Our target is the copper chaperone CopZ from Mycoplasmatota.

Here is its sequence: MKKAEYDVIGMHCVSCSMGINNILKKTKGVSEVNVELGSSKVFITYDENAVNDKLIVDQVARLGYKAVKSKEL

And here is the starting nanobody, numbered sequentially along the chain: EVQLQASGGGLVQPGGSLRLSCAASGITSSRYVMSWYRQAPGKQREVVATIFIRGITFYQDSVEGRFTISRDMAKNTVYLQMNSLKPEDTAVYFCNAFTYGGGIQEYWGQGTQVTVSS

In silico complex, binder last:
């Protein structure tokens, strides 16, 4: 299991953050999601054998937002 | 000037249906997120349903399977179809929009009362 932090560009509303949380929690290999609306950040815990950065970015893009990895934790 | 006009509220019996409409005027961008919120007496306003820029939808757990959010892009109008209504759905319902044109702007409509009672 690895942890990562992403900046989510466009996430400025409560419903935005709830959508991000929902779509990432449904992603196979993601075990935990924590969304911080005030900072526009999302923290994820995932299986590095099932999940990569591209998959996370692609899931967030389905809602119309852009995820940019800020650091590996 | 962007304005959101919500309508379609009313009094219904438990198990009944209502359809709320939120017409947006003055929107100049095709990139917007629209949501329905509700506020019951003595409670904080909460998200009920959202339709995102690319059309993916999100629902609060308590309404999933009973409520459907939909959008007519030609009319810039969002609907909330509410089926199998329960007394706990009683609230003032508000529509909300975030637009992503030349900047990010938030808009609120006036509330419409929904009352579910025998």
């Amino acid at each position: 299991m690895k942890k990562a932090e992403y900046d989510v560009i466009g996430m400025h509303c409560v419903s935005c953050s709830m959508g991000i949380n929902n779509i990432l929690k449904k992603t196979k290999g993601v075990s935990e999601v924590n969304v911080e609306l005030g900072s526009s950040k999302v923290f994820i815990t995932y299986d590095e054998n099932a999940v990569n950065d591209k998959l996370i970015v692609d899931q967030v893009a389905r809602l119309g937002y852009k995820a940019v990895k800020s650091k590996e934790l | 000037e962007v304005q959101l006009q919500a309508s379609g509220g009313g009094l219904v019996q438990p198990g009944g249906s209502l359809r709320l409409s939120c017409a947006a005027s003055g929107i100049t961008s095709s990139r917007y997120v629209m949501s329905w919120y509700r506020q019951a007496p003595g409670k904080q306003r909460e998200v009920v349903a959202t339709i995102f820029i690319r059309g993916i939808t999100f629902y609060q757990d308590s309404v999933e399977g009973r409520f459907t959010i939909s959008r007519d892009m030609a009319k810039n109008t969002v609907y909330l179809q509410m089926n199998s209504l329960k007394p706990e759905d009683t609230a003032v319902y508000f529509c909300n929009a975030f637009t992503y044109g030349g900047g990010i702007q938030e808009y609120w409509g006036q509330g419409t009362q929904v009352t579910v009672s025998s």

Every structure and binding effect that follows is computed, not measured.

## Design 1

We begin with three nanobody swaps: R31I, F52R and F58M. Arg31, in CDR1, grazes the target's Gly64. In CDR2, Phe52 rests against target Ser15, Cys16, Gly19, Leu63 and Tyr65, and Phe58 against target Met18 and Asn22. This design comes out behind in the prediction. It has no reliable pose, possibly because two rings leave a largely nonpolar patch.

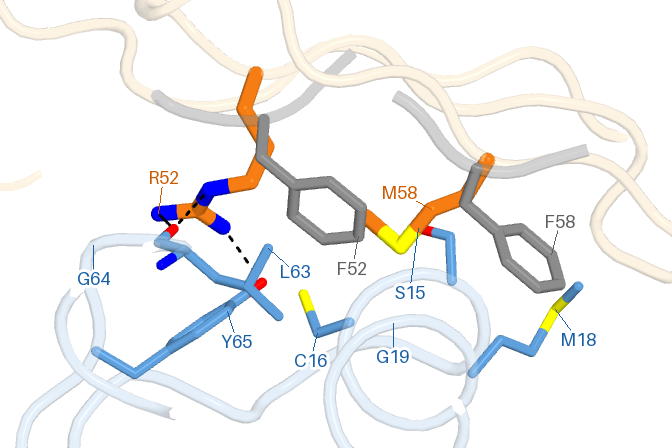
F52R and F58M near target Ser15, Met18 and Leu63, with old side chains gray, new ones orange and target residues blue. Only one of the repeated predictions is pictured each time, with dashes for its possible hydrogen bonds; some don't hold up in repeat predictions, and the text doesn't count them.

## Design 2

From the start again, we try F52Q, R54L and Y100R. Near Phe52 and its patch, Arg54 hydrogen-bonds to the target backbone at Ala61, while Tyr100, in CDR3, does so at Gly10. The combination is predicted to be neutral, and we keep the starting design.

Gln52 hydrogen-bonds to the target's Tyr65 and Ser15 backbone, and Arg100 to its Gly64 backbone, while Leu54 hardly engages. The new bonds may offset the lost contacts.

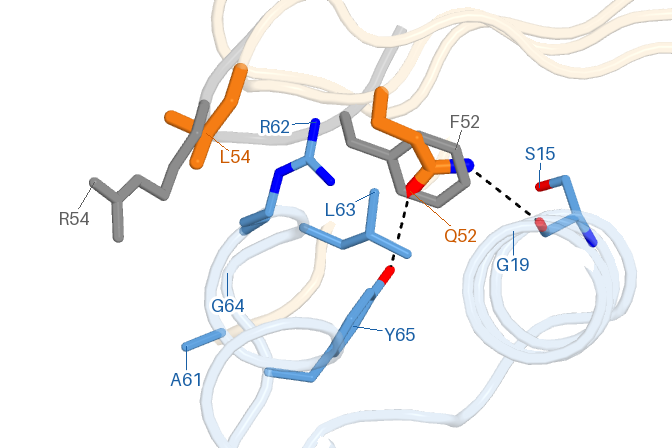
F52Q and R54L beside target Ser15, Ala61 and Tyr65.

## Design 3

Next come S35I, F52N and R54L. Ser35, in CDR1, hydrogen-bonds to target Ser15, which Phe52 also touches, and Arg54 holds target Ala61. The modelled interface deteriorates, and the nanobody's placement becomes uncertain. Neither isoleucine nor leucine can replace a side-chain hydrogen bond, which may contribute.

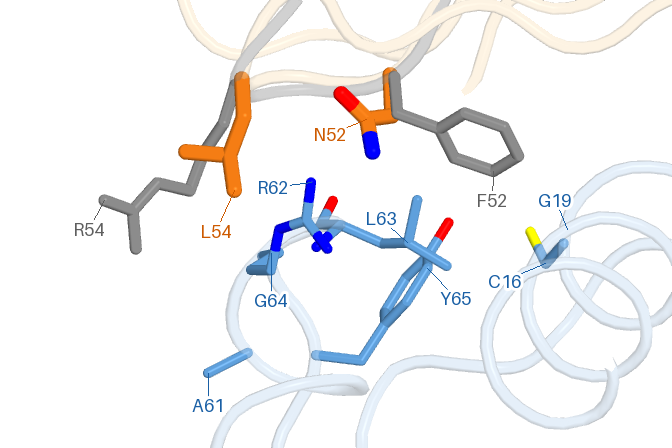
F52N and R54L laid onto the earlier pose, near target Gly19, Ala61 and Leu63.

## Design 4

Now consider R54K, I56V and F98V. Arg54 contacts target Ala61 and Gly64, Ile56 leans on target Arg62 and Leu63, and Phe98, in CDR3, covers target His12 and Cys13. These swaps are predicted to boost binding, making this the best design so far.

Lys54 keeps the backbone bond, while the valines retain target Leu63 and Cys13. Framework Tyr37 gains a hydrogen bond to the target's Ser15 backbone, so perhaps smaller side chains let the nanobody settle differently.

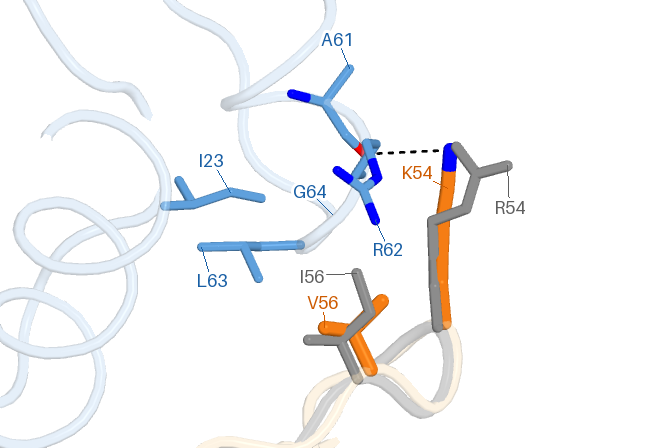
R54K and I56V alongside target Ala61, Arg62 and Leu63.

## Design 5

On that base, we make S35K, K54L and Y100S. The old side chains hydrogen-bond to target Ser15, Ala61 and Gly10, respectively. The set is predicted to be strongly deleterious. No dependable pose emerges; those bonds are all at risk, and lysine may be too long for position 35.

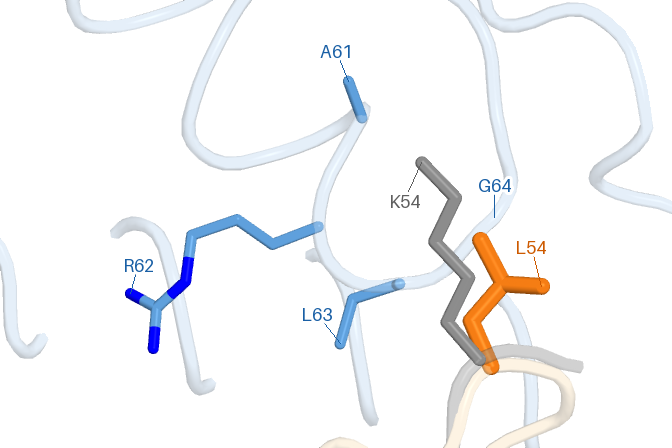
K54L near target Ala61 and Gly64.

## Design 6

S35Y, F52W and I104Y each add bulk. Ser35 bonds to target Ser15, Phe52 meets target Cys16, Gly19, Leu63 and Tyr65, and Ile104, in CDR3, touches target His12. This design falls far behind in the prediction. Crowding is a plausible cause, though there is no trustworthy pose to check.

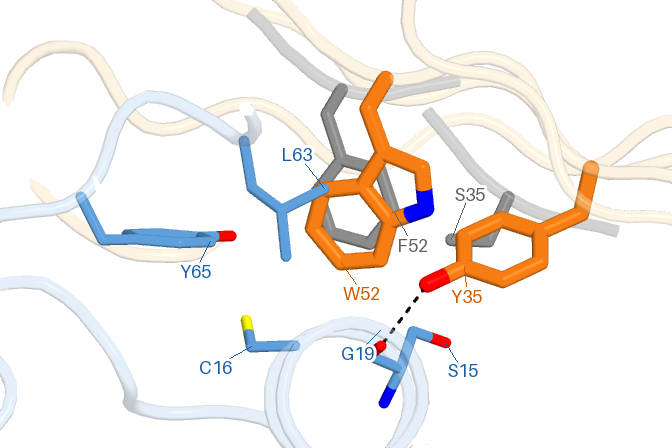
F52W and S35Y around target Ser15, Gly19 and Tyr65.

## Design 7

What about K54E, F58N and E106V? Lys54 bonds to target Ala61, Phe58 covers target Met18 and Asn22, and Glu106, in CDR3, brushes target Cys13. The swaps are predicted to diminish binding. The geometry is unresolved, but glutamate cannot donate a hydrogen bond to a backbone carbonyl, and asparagine probably covers methionine poorly.

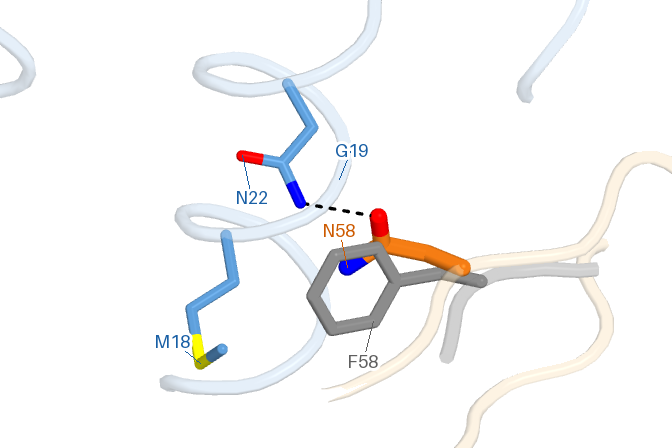
F58N beside target Met18, Gly19 and Asn22.

## Design 8

V98Y, Y100F and G101L all lie in CDR3. Val98 touches target Cys13, Tyr100 bonds to the target's Gly10 backbone, and Gly101 has no consistent partner. The modelled interface improves greatly, and we carry all three forward.

Tyr98 takes over the bond to target Gly10 while lying against target His12, Cys13 and Cys16. Phe100 rests on target Gly10 and Tyr65, and Leu101 remains unengaged. The two rings may divide the work better, although no swap is tested alone.

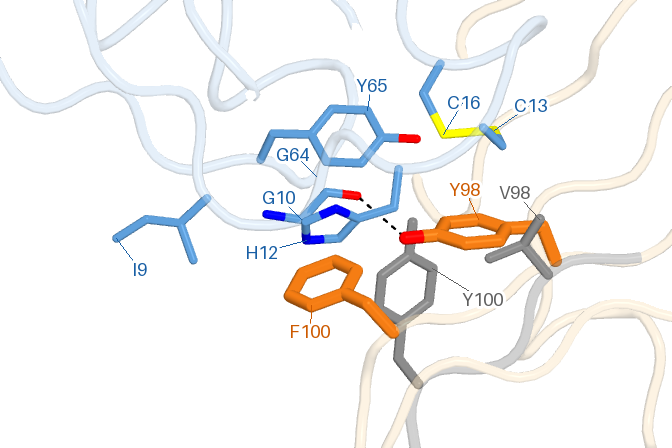
V98Y and Y100F among target Gly10, His12, Cys13 and Tyr65.

## Design 9

We turn to F52L, V56L and Y98F. Phe52 and Val56 share target Leu63, and Tyr98 bonds to target Gly10. Predicted binding diminishes sharply, with no convincing pose. Losing the hydroxyl at 98 could matter, as could losing the ring at 52.

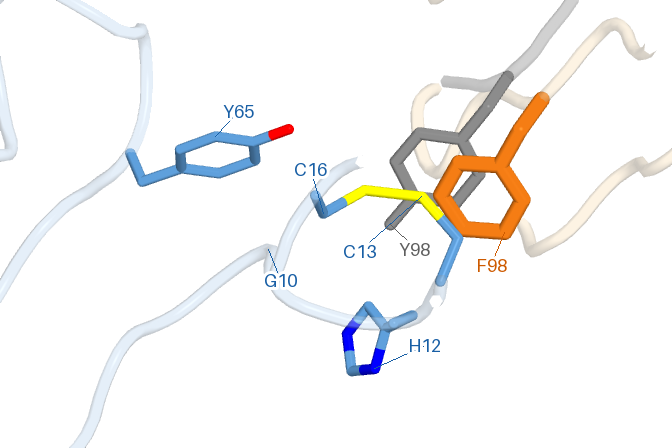
Y98F near target Gly10, His12 and Cys16.

## Design 10

Here we have Y98S, F100L and I104L. Tyr98 and Ile104 both touch target His12, while Phe100 spans target Gly10 and Tyr65. In the prediction, this design comes out far behind. Its contacts cannot be assigned, but removing both rings probably strips away much of CDR3's packing.

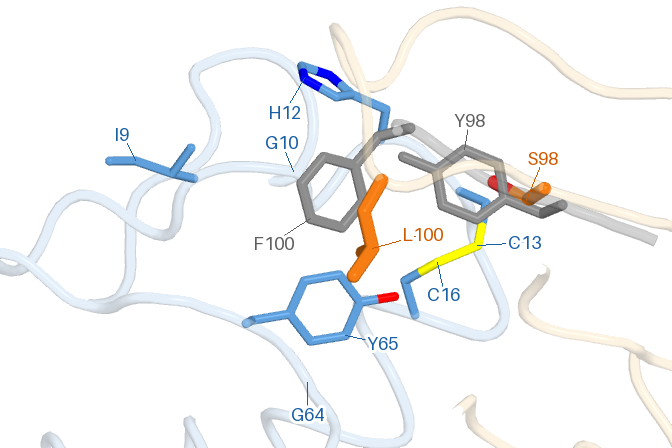
Y98S and F100L facing target Gly10, His12 and Tyr65.

## Design 11

Take V33W, K54Q and F58L. Val33, in CDR1, skims target Ser15 and Tyr65, Lys54 bonds to target Ala61, and Phe58 covers target Met18, Gly19 and Asn22. The modelled interface deteriorates severely, leaving the pose in doubt. Tryptophan may not fit, and leucine may cover the helix less fully.

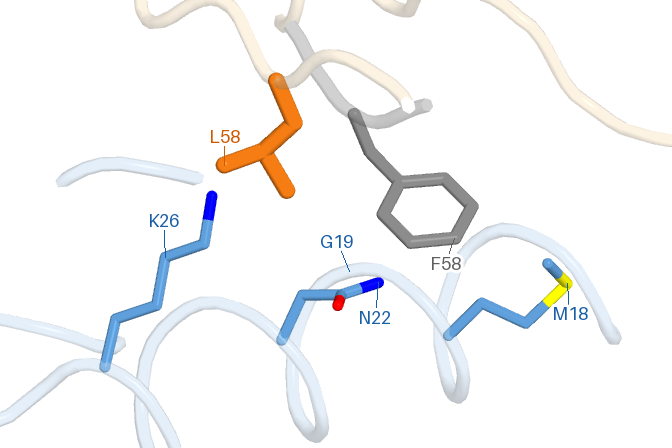
F58L alongside target Met18, Gly19 and Asn22.

## Design 12

F52W, Y98H and F100D change three aromatic positions. Phe52 and Phe100 both meet target Tyr65, and Tyr98 reaches target Gly10. The effect is predicted to be highly deleterious. Without a settled pose, we can only suspect excess bulk, a lost bond or a poorly accommodated charge.

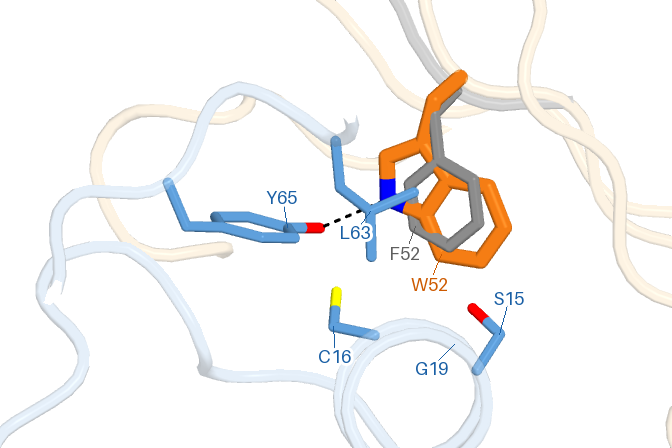
F52W near target Gly19, Leu63 and Tyr65.

## Design 13

Now we try T50I, Y98F and F100I. Thr50, in CDR2, touches target Ser15, Tyr98 bonds to target Gly10, and Phe100 contacts target Gly10 and Tyr65. These swaps are predicted to diminish binding greatly.

Ile50 adds contact with target Met18, which Phe58 loses. Phe98 preserves the ring's packing without the hydrogen bond, and Ile100 gives up target Tyr65. These losses apparently outweigh the contacts gained.

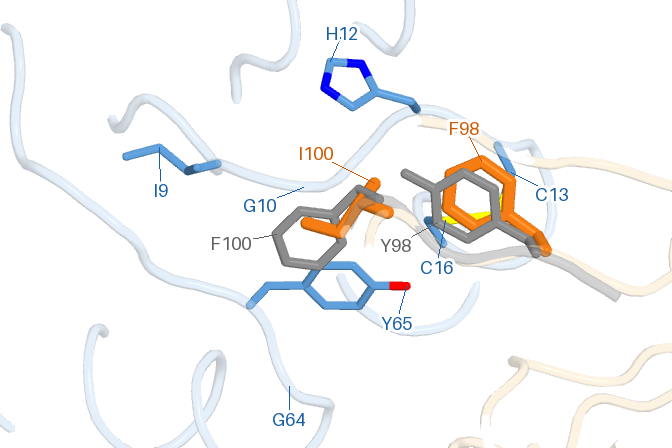
Y98F and F100I beside target Gly10, Cys13 and Tyr65.

## Design 14

The swaps here are F52Y, T57L and Q105A. Phe52 sits against target Gly19, Leu63 and Tyr65; Thr57 in CDR2 and Gln105 in CDR3 make no lasting contact. This design comes out ahead in the prediction and becomes the best design so far.

Tyr52 keeps that packing and adds hydrogen bonds to the target backbone at Ser15 and Gly19. That is the likeliest explanation, since Leu57 and Ala105 still lack partners, though indirect effects are possible.

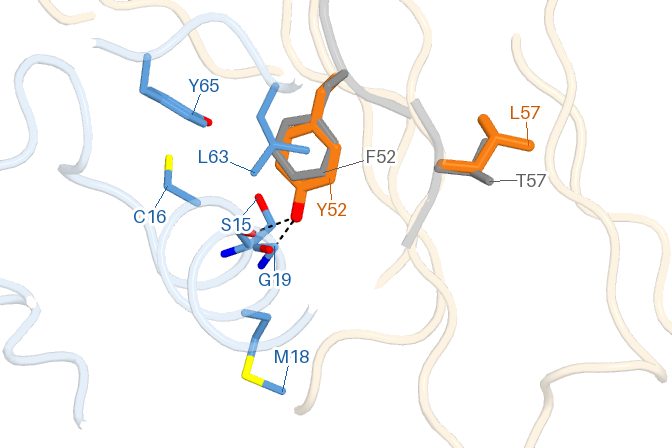
F52Y and T57L with target Ser15, Gly19 and Leu63.

## Design 15

From there, we make T50V, Y98S and F100V. Thr50 meets target Ser15, Tyr98 spans target Gly10, His12, Cys13 and Cys16, and Phe100 touches target Gly10 and Tyr65. The modelled interface deteriorates sharply.

Val50 keeps its contact, Ser98 bonds to target His12 and touches Cys13, and Val100 retains target Tyr65. Neither shortened CDR3 side chain reaches target Gly10, which probably contributes.

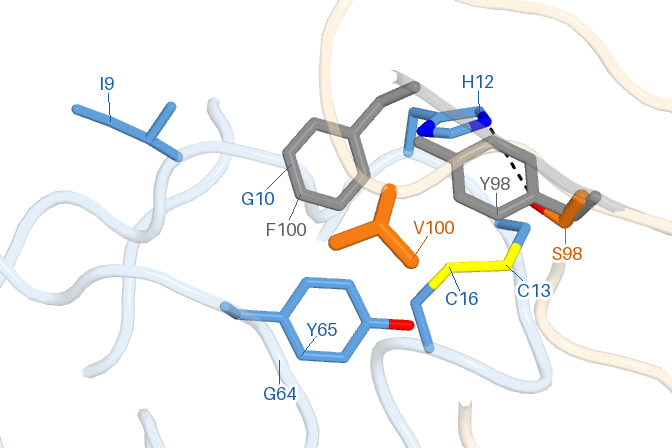
Y98S and F100V near target Gly10, His12 and Tyr65.

## Design 16

Consider Y52N, V56M and Y98H. Both tyrosines bond to the target backbone, and Val56 rests on target Arg62 and Leu63. The prediction puts this design far behind, with no clear placement. Asparagine and histidine can form hydrogen bonds, but may lack the reach needed here.

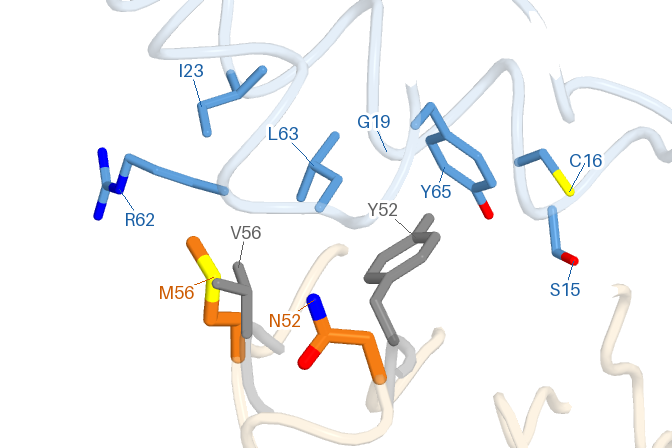
Y52N and V56M around target Gly19, Arg62 and Leu63.

## Design 17

Next are Y52D, Y98F and E106Y. Tyr52 bonds to target Ser15 and Gly19, Tyr98 to target Gly10, and Glu106 just grazes target Cys13. Together they are predicted to be strongly deleterious. The pose is unreliable, perhaps because both hydroxyls disappear and a negative charge lands near backbone carbonyls.

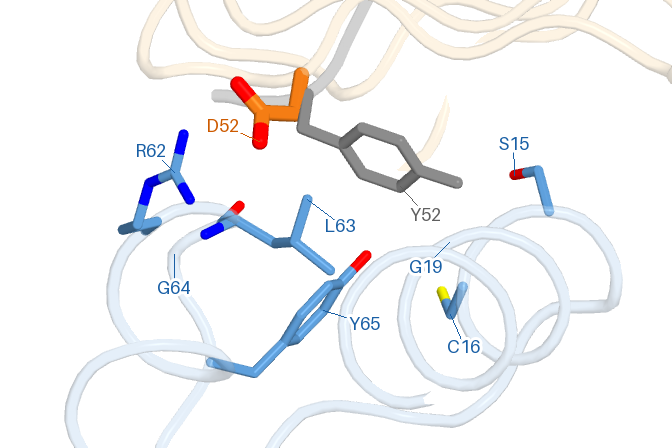
Y52D laid onto the earlier pose, near target Ser15, Gly19 and Tyr65.

## What this target wants

Design 14 is the best overall, far ahead of the start in the prediction. It carries F52Y, R54K, I56V, T57L, F98Y, Y100F, G101L and Q105A.

Here is its sequence: EVQLQASGGGLVQPGGSLRLSCAASGITSSRYVMSWYRQAPGKQREVVATIYIKGVLFYQDSVEGRFTISRDMAKNTVYLQMNSLKPEDTAVYFCNAYTFLGGIAEYWGQGTQVTVSS

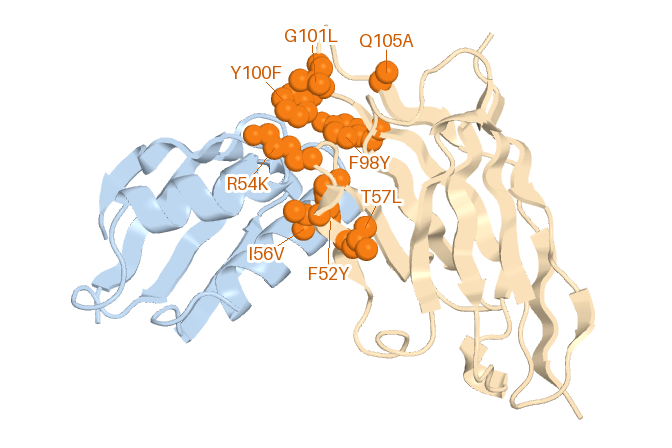
The final complex, with the target pale blue, the binder pale orange and side chains that differ from the start as orange spheres.

The predictions favor tyrosines at binder positions 52 and 98, where a ring packs and a hydroxyl reaches the target backbone. Tyr52 addresses the target helix at Ser15 and Gly19, and Tyr98 the target loop at Gly10. They also favor phenylalanine at 100, against target Gly10 and Tyr65, and at 58, against target Met18 and Asn22.

Around these, the favored binder keeps small Ser35 and Thr50 at target Ser15, framework Tyr37 and Val47 at target Val14, and nonpolar Val56 and Ile104 at target Leu63 and His12, respectively. Its long Lys54 lies against target Arg62 and Gly64, without the earlier backbone bond.

The predictions disfavor designs with bulk at binder positions 33 or 35, tryptophan or aspartate at 52, no ring at 58, a small residue at 100, or a replacement for Tyr98. Because the swaps always come in groups, each of these preferences remains an inference.